The starting design is a nanobody that meets its target, a DUF1652 domain-containing protein from Pseudomonas, mainly through CDR3. All structures and binding outcomes here come from computation, and none has been measured.

Target: MAISPLELRHIVECGFLPMQCRCSIDERGFLSIDLVDPASGRNLVAGGISVAELSTSRAIANFIAELKTKVASSSDANIRNTA

Starting nanobody: QVQLVESGGGLVQAGDSLRLSCAASGRTDSIYTIAWFRQAPGKEREFVAAIRWSDGSTYYADSVRGRFTISKDNAKNTVNLRMNSLKSEDTAIYYCAASRIPGNYFILSPDFYDYWGQGTQVTVSS

In silico complex, binder last:
């Protein structure tokens, strides 16, 4: 079963709320994403995400959770990364 | 600690080729991605190309896709950027950067790269 590019974009963008998320899928099947962390105002831009690897609800949910964690950890890591 | 040293910059004419090198040293086992960024005068630092250390997968900004090639030399812990068909708009300081962030994707935002070289100037005259 395949998720359409339009459905995938919608799921990903909704899954990141309340973070602002804008994503696009290129002709080669790779997703690019621009996330804005509302707490810090920082943005994370990522590319080269294979749509084929985001073919299940579980894979999409894991991807969303992972990036949310990385954005949050990056903000905290700057404070703690003194050693 | 990871140290990155760029080399290979210079002054060339439009249409020429250049090869930049980035030598990585120190605790390089913590690196997941090495990327090239560039910064033209009065502009923000922008992503150019990246390579994943583990499998050699690559990603390019649209502005350089098809003209630039990123590659790695595992024996020397170096990453090379071969720049063909150079244009005046490619004029910038080129920076090598390394990220400790794992993932099956490429981070294009400079803020998420932990280690940076000092940069090498590339100037393309028309």
């Amino acid at each position: 079963m395949a998720i359409s590019p339009l459905e995938l974009r919608h799921i990903v963008e909704c899954g990141f709320l309340p973070m602002q998320c804008r994503c696009s899928i290129d002709e080669r099947g790779f997703l690019s994403i621009d996330l804005v962390d509302p707490a810090s105002g920082r943005n994370l831009v990522a590319g080269g995400i294979s749509v084929a690897e985001l073919s299940t609800s579980r894979a999409i949910a894991n991807f969303i959770a992972e990036l949310k964690t990385k954005v949050a950890s990056s903000s905290d890591a700057n404070i703690r990364n003194t050693a | 600690q990871v140290q990155l040293v760029e080399s290979g910059g210079g002054l060339v004419q439009a249409g020429d080729s250049l090869r930049l090198s980035c030598a990585a040293s120190g605790r390089t086992d913590s690196i997941y991605t090495i990327a090239w960024f560039r910064q033209a005068p009065g502009k923000e630092r922008e992503f150019v190309a990246a390579i994943r250390w583990s499998d050699g997968s690559t990603y390019y900004a649209d502005s350089v896709r098809g003209r630039f090639t990123i590659s790695k030399d595992n024996a020397k812990n170096t990453v090379n950027l071969r720049m063909n068909s150079l244009k005046s708009e490619d004029t910038a300081i080129y920076y090598c950067a390394a990220s400790r962030i794992p993932g099956n994707y490429f981070i294009l935002s400079p803020d998420f790269y932990d280690y940076w070289g000092q940069g090498t100037q590339v100037t393309v005259s028309s």

Numbering runs sequentially along each chain, without an antibody scheme. CDR3 lies along a target strand, with binder Phe106 and Leu108 making backbone hydrogen bonds to target Gly47 and Val45. Binder Ile101, Pro102 and Tyr105 gather around Lys70 on a target helix, while Tyr59 in CDR2 covers the target's Gly47–Gly48 loop.

## Variant 1: P102D

P102D ranks about level with the starting design, which remains the running best. The proline's backbone hydrogen bond to target Lys70 disappears, and the aspartate only grazes target Glu66, without finding a charge partner.

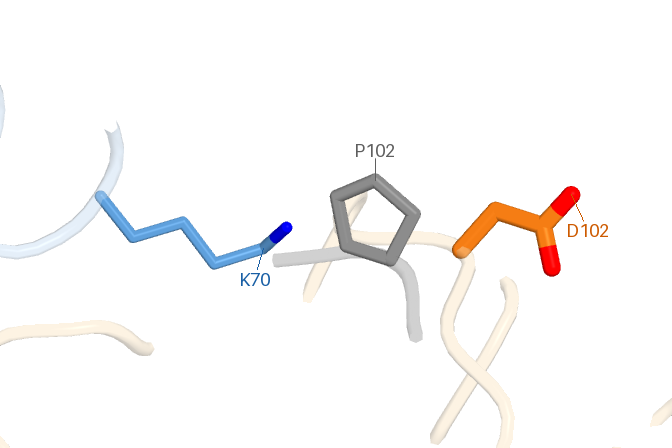
P102D near target Lys70, with the old side chain gray, the new one orange and target residues blue. In every panel, a dashed line is a polar contact in that particular model; only those that persist from model to model count as bonds in the text.

## Variant 2: Y59D and I107F

Together, Y59D and I107F are predicted to diminish binding sharply, and are dropped. Tyr59 covered the target glycines and Ile107 leaned on target Leu44, but the variant cannot be placed reliably. Either the lost ring at 59 or the extra bulk at 107 could be responsible.

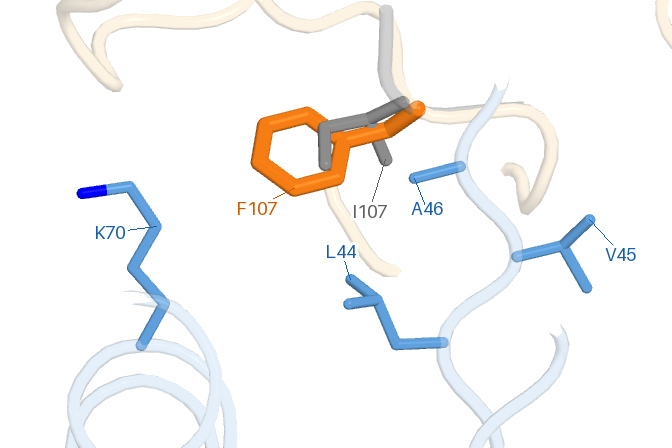
I107F overlaid on the earlier pose, with target Leu44, Val45, Ala46 and Lys70.

## Variant 3: F106W

F106W leaves predicted binding essentially unchanged and is not kept. The backbone bond to target Gly47 survives, tryptophan adds packing there, and binder Ser109 gains contact with target Leu44. This position seems to contribute chiefly through its main chain.

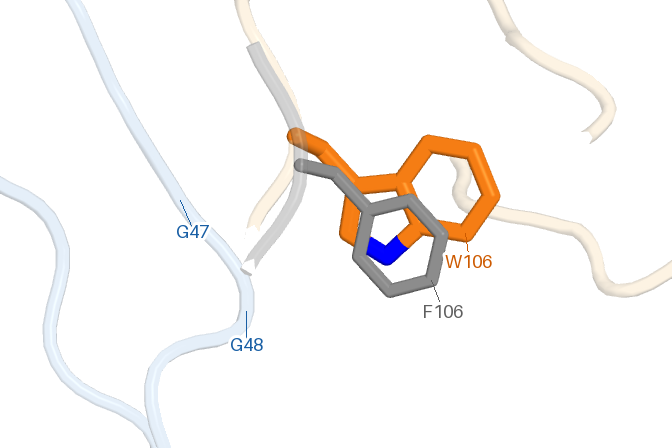
F106W beside target Gly47 and Gly48.

## Variant 4: I101Q

I101Q ranks better and becomes the running best. Isoleucine simply rested against target Lys70, whereas glutamine keeps that contact and adds a hydrogen bond, plausibly suiting lysine's greasy stem and charged tip. Binder Tyr105 also picks up target Phe63.

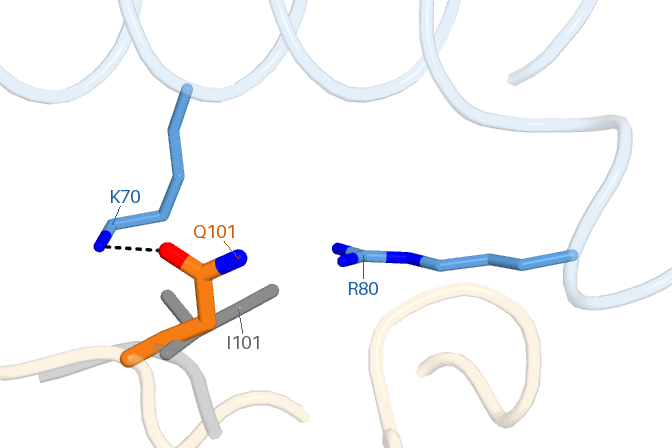
I101Q with target Lys70 and Arg80.

## Variant 5: Y59W

Y59W is expected to be a much weaker binder, so tyrosine stays. In the running best, Tyr59 covers the glycine pair and hydrogen bonds to target Ser32. Tryptophan lacks that hydroxyl, but with no dependable pose for this variant, the cause remains uncertain.

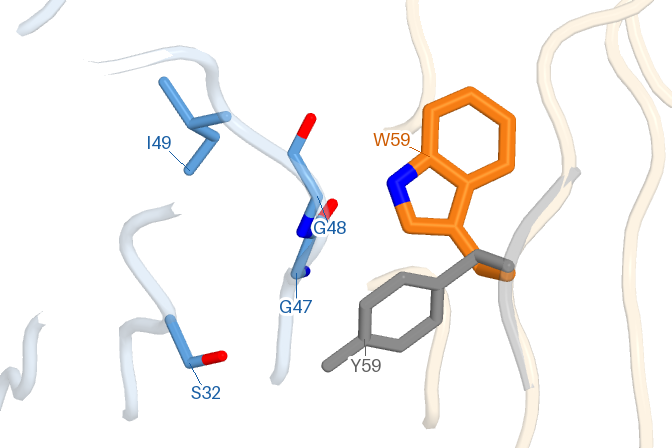
Y59W overlaid on the earlier pose, with target Ser32, Gly47, Gly48 and Ile49.

## Variant 6: S109T

S109T is expected to enhance affinity and is carried forward. Both residues hydrogen bond to the backbone of target Val45, so the contacts do not explain the gain. Threonine's branched side chain favors extended backbones and may steady this stretch of CDR3.

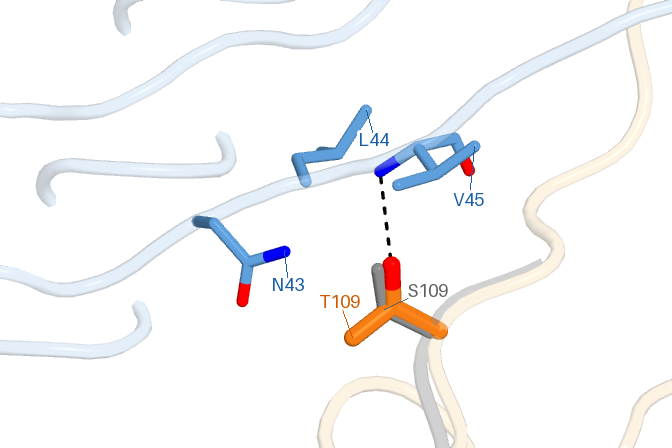
S109T alongside target Asn43, Leu44 and Val45.

## Variant 7: I107R

I107R ranks far worse and is discarded. Ile107 lies against target Lys70 in the running best, and the arginine variant has no trustworthy placement. A long, positive side chain is probably ill suited to a spot between a lysine and a nonpolar strand.

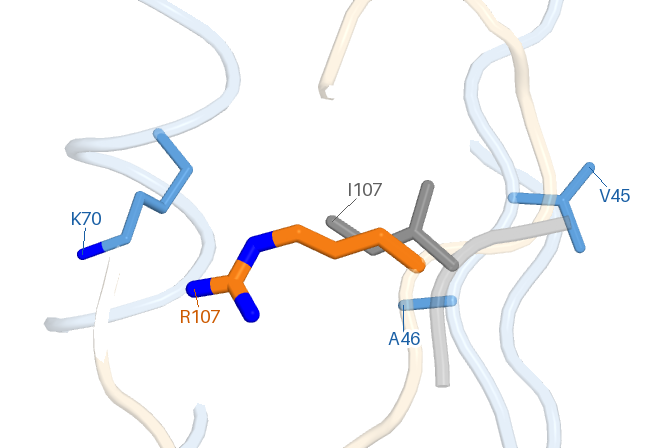
I107R near target Val45, Ala46 and Lys70.

## Variant 8: Y59N

Predicted binding falls steeply with Y59N, which is not kept. Asparagine hardly reaches target Gly47 and Gly48, which tyrosine covered. Glycines leave their backbone exposed as a flat surface, and a small amide is likely a poor substitute for a ring there.

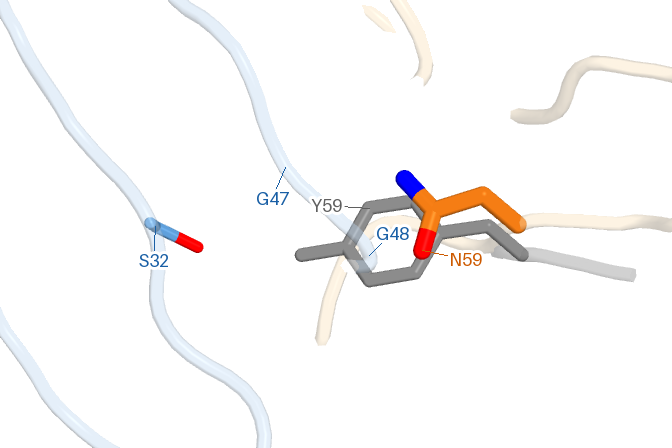
Y59N with target Ser32, Gly47 and Gly48.

## Variant 9: Q101E

Q101E ranks about the same as the running best, so glutamine stays. A salt bridge to target Lys70 replaces the hydrogen bond and packing. Charge seems to offer no net advantage here, perhaps because it costs more to strip of water.

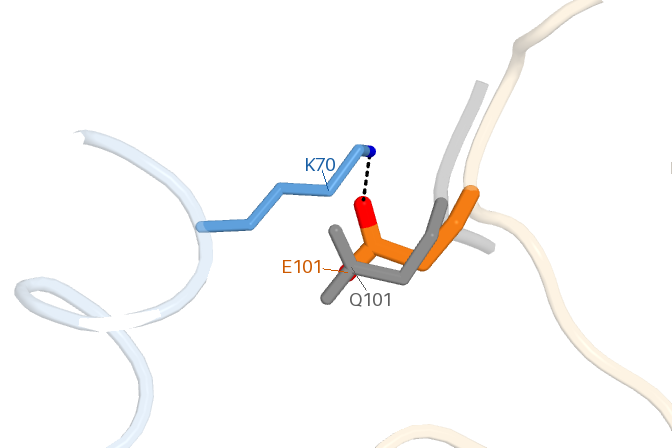
Q101E next to target Lys70.

## Variant 10: Y105I

Y105I is expected to reduce affinity greatly and is set aside. Tyrosine contacts target Ile49, Glu66, Leu67 and Lys70, hydrogen bonding to Glu66. Isoleucine keeps Ile49 and Leu67 and adds Phe63, while binder Ile107 gains target Leu44, but the contacts with both charged residues go. The site apparently needs reach and a polar tip as well as nonpolar bulk.

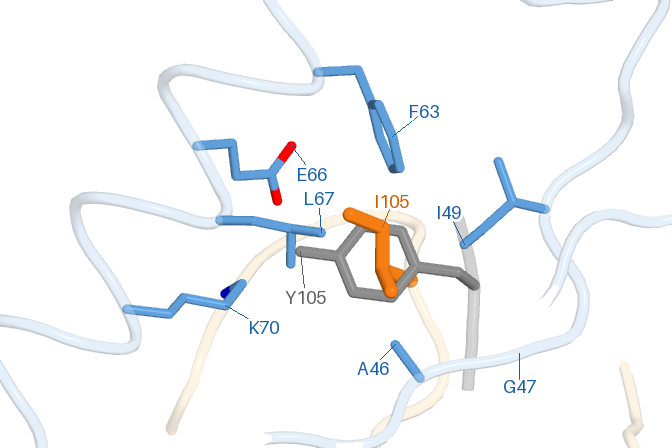
Y105I among target Ala46, Gly47, Ile49, Phe63, Glu66, Leu67 and Lys70.

## Variant 11: Y59W and P102D

Combining Y59W with P102D is predicted to boost binding, and both enter the running best. Trp59 retains the glycine contacts and extends to target Arg28 and Phe30. Asp102 keeps the backbone bond to target Lys70 and adds a salt bridge, despite sitting near the like-charged Glu66.

Separately, Y59W ranked far worse and P102D made no difference, but those designs lacked Thr109, and the P102D one also lacked Gln101. The gain may come from the pairing or the changed background, so neither mutation can take the credit alone.

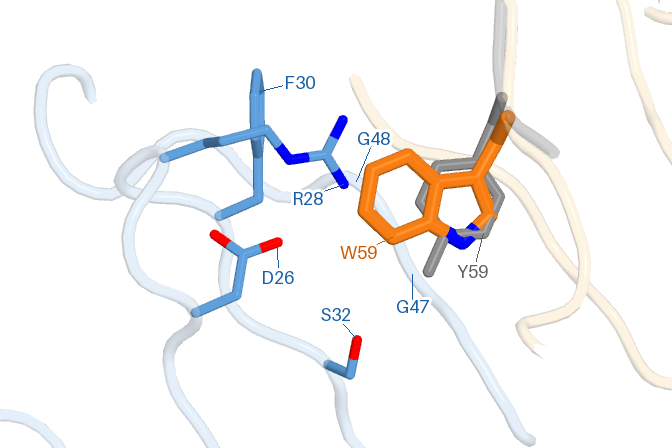
Y59W with target Asp26, Arg28, Phe30, Ser32, Gly47 and Gly48.

## Variant 12: N104G

N104G ranks worse, and asparagine is retained. Its hydrogen bond to target Glu53 is lost, glycine only brushes target Gly48 and Ile49, and binder Asp102 loses its bonds to target Lys70. Removing the side chain may both release an anchor and loosen the loop.

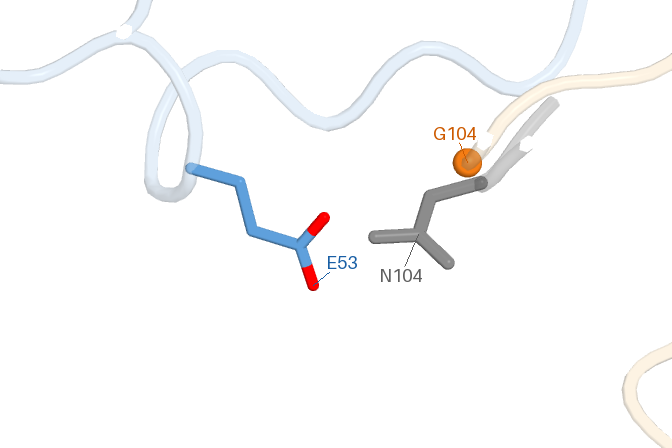
N104G near target Glu53.

## Variant 13: Q101T and F112Y

With Q101T and F112Y, expected affinity holds roughly steady, and neither is adopted. The shorter Thr101 gives up the hydrogen bond to target Lys70, and binder Asp102 lets go of that lysine too. Tyr112 keeps phenylalanine's contacts with target Leu44, Lys70 and Ser74, and adds packing and a hydrogen bond to the backbone of Asn43. Gains and losses may cancel.

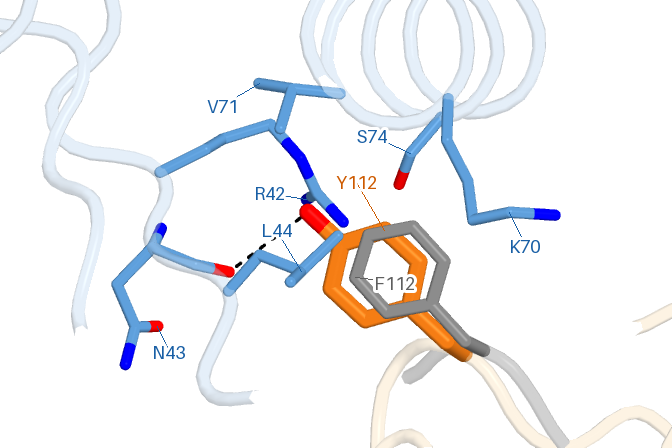
F112Y with target Arg42, Asn43, Leu44, Lys70, Val71 and Ser74.

## Variant 14: D111G

D111G is expected to be a stronger binder and takes over as the running best. Asp111 had no persistent target contact in the preceding design, while the glycine backbone hydrogen bonds to target Asn78. Glycine's flexibility may permit that approach, and shedding an unpaired charge could also help.

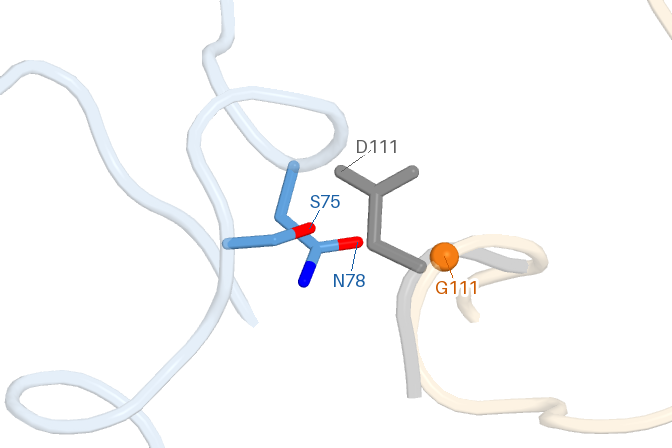
D111G beside target Ser75 and Asn78.

## Variant 15: I107N

I107N is predicted to diminish binding severely, so isoleucine remains. Here isoleucine only skims target Val45, Ala46 and Lys70, and asparagine similarly skims Leu44 and Val45. The larger changes are elsewhere: binder Asp102 loses its salt bridge and Tyr105 loses target Glu66. New contacts from binder Tyr105 to target Ala46 and binder Thr109 to target Asn78 do not compensate. Ile107 may therefore brace the loop, positioning its neighbors.

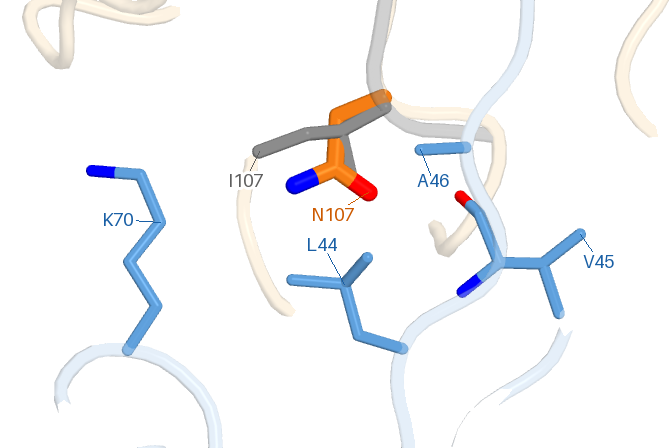
I107N with target Leu44, Val45, Ala46 and Lys70.

## Variant 16: L108Y and F112R

The pair L108Y and F112R ranks far worse and is dropped. Leu108 had lain against target Val45 and Ala46, bonded backbone to backbone with Val45, while Phe112 touched target Leu44, Lys70, Ser74 and Asn78. No reliable pose emerges. Tyrosine might crowd the strand or arginine repel Lys70, but the two effects cannot be separated.

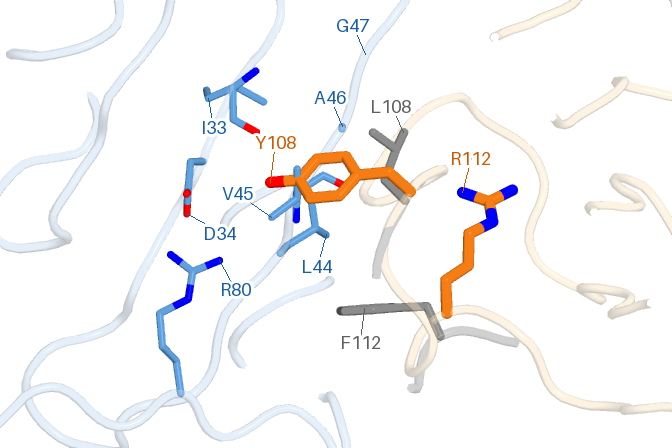
L108Y and F112R overlaid on the earlier pose, with target Ile33, Asp34, Leu44, Val45, Ala46, Gly47 and Arg80.

## Variant 17: F112Y

F112Y alone makes no appreciable difference to predicted binding, and phenylalanine stays. Tyrosine preserves the ring's contacts and adds hydrogen bonds to the backbone of target Asn43 and, through its own backbone, to target Asn78. These may merely replace bonds to water.

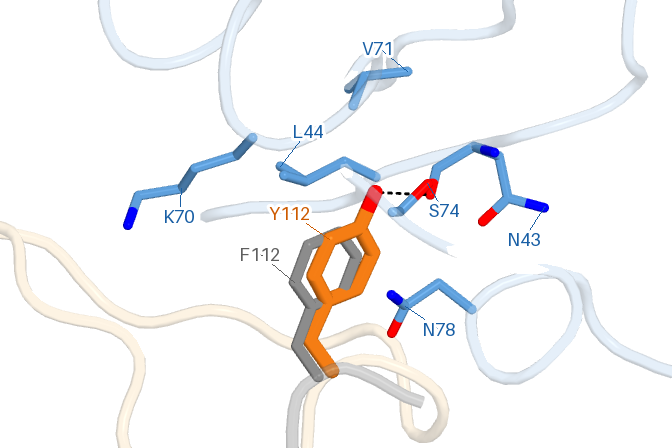
F112Y among target Asn43, Leu44, Lys70, Val71, Ser74 and Asn78.

## The final design

The best design overall is variant 14, carrying Y59W, I101Q, P102D, S109T and D111G. It ranks far better than the start, and its interface is confidently predicted.

Final nanobody: QVQLVESGGGLVQAGDSLRLSCAASGRTDSIYTIAWFRQAPGKEREFVAAIRWSDGSTWYADSVRGRFTISKDNAKNTVNLRMNSLKSEDTAIYYCAASRQDGNYFILTPGFYDYWGQGTQVTVSS

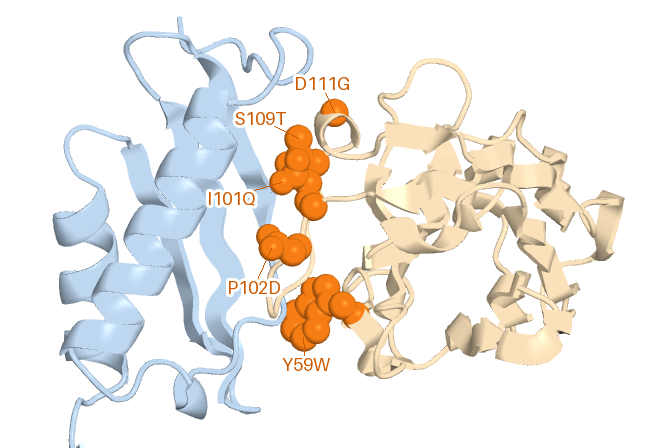
The final complex, with the target pale blue, the binder pale orange and side chains that differ from the start as orange spheres.

## What the target wants

The predictions favor a CDR3 that bonds to the target backbone at Val45 and Gly47, using binder Phe106, Leu108 and Thr109, with a flexible Gly111 reaching target Asn78. Binder Tyr105 should span the nonpolar patch at target Ile49 and Leu67 while hydrogen bonding to Glu66. Target Lys70 suits polar partners, here binder Gln101 and Asp102, and target Glu53 suits binder Asn104. Aromatic rings are favored at binder position 112, where phenylalanine and tyrosine do equally well, and at 59 over the glycine loop, where tryptophan ranks well only in the design that also carries Asp102 and Thr109.

The predictions argue against small polar residues at 59, isoleucine at 105, glycine at 104, arginine or asparagine in place of Ile107, and the combination of Tyr108 with Arg112. They also suggest caution in judging a residue by its contacts alone, since an extra hydrogen bond can bring nothing and a side chain that scarcely meets the target can matter greatly.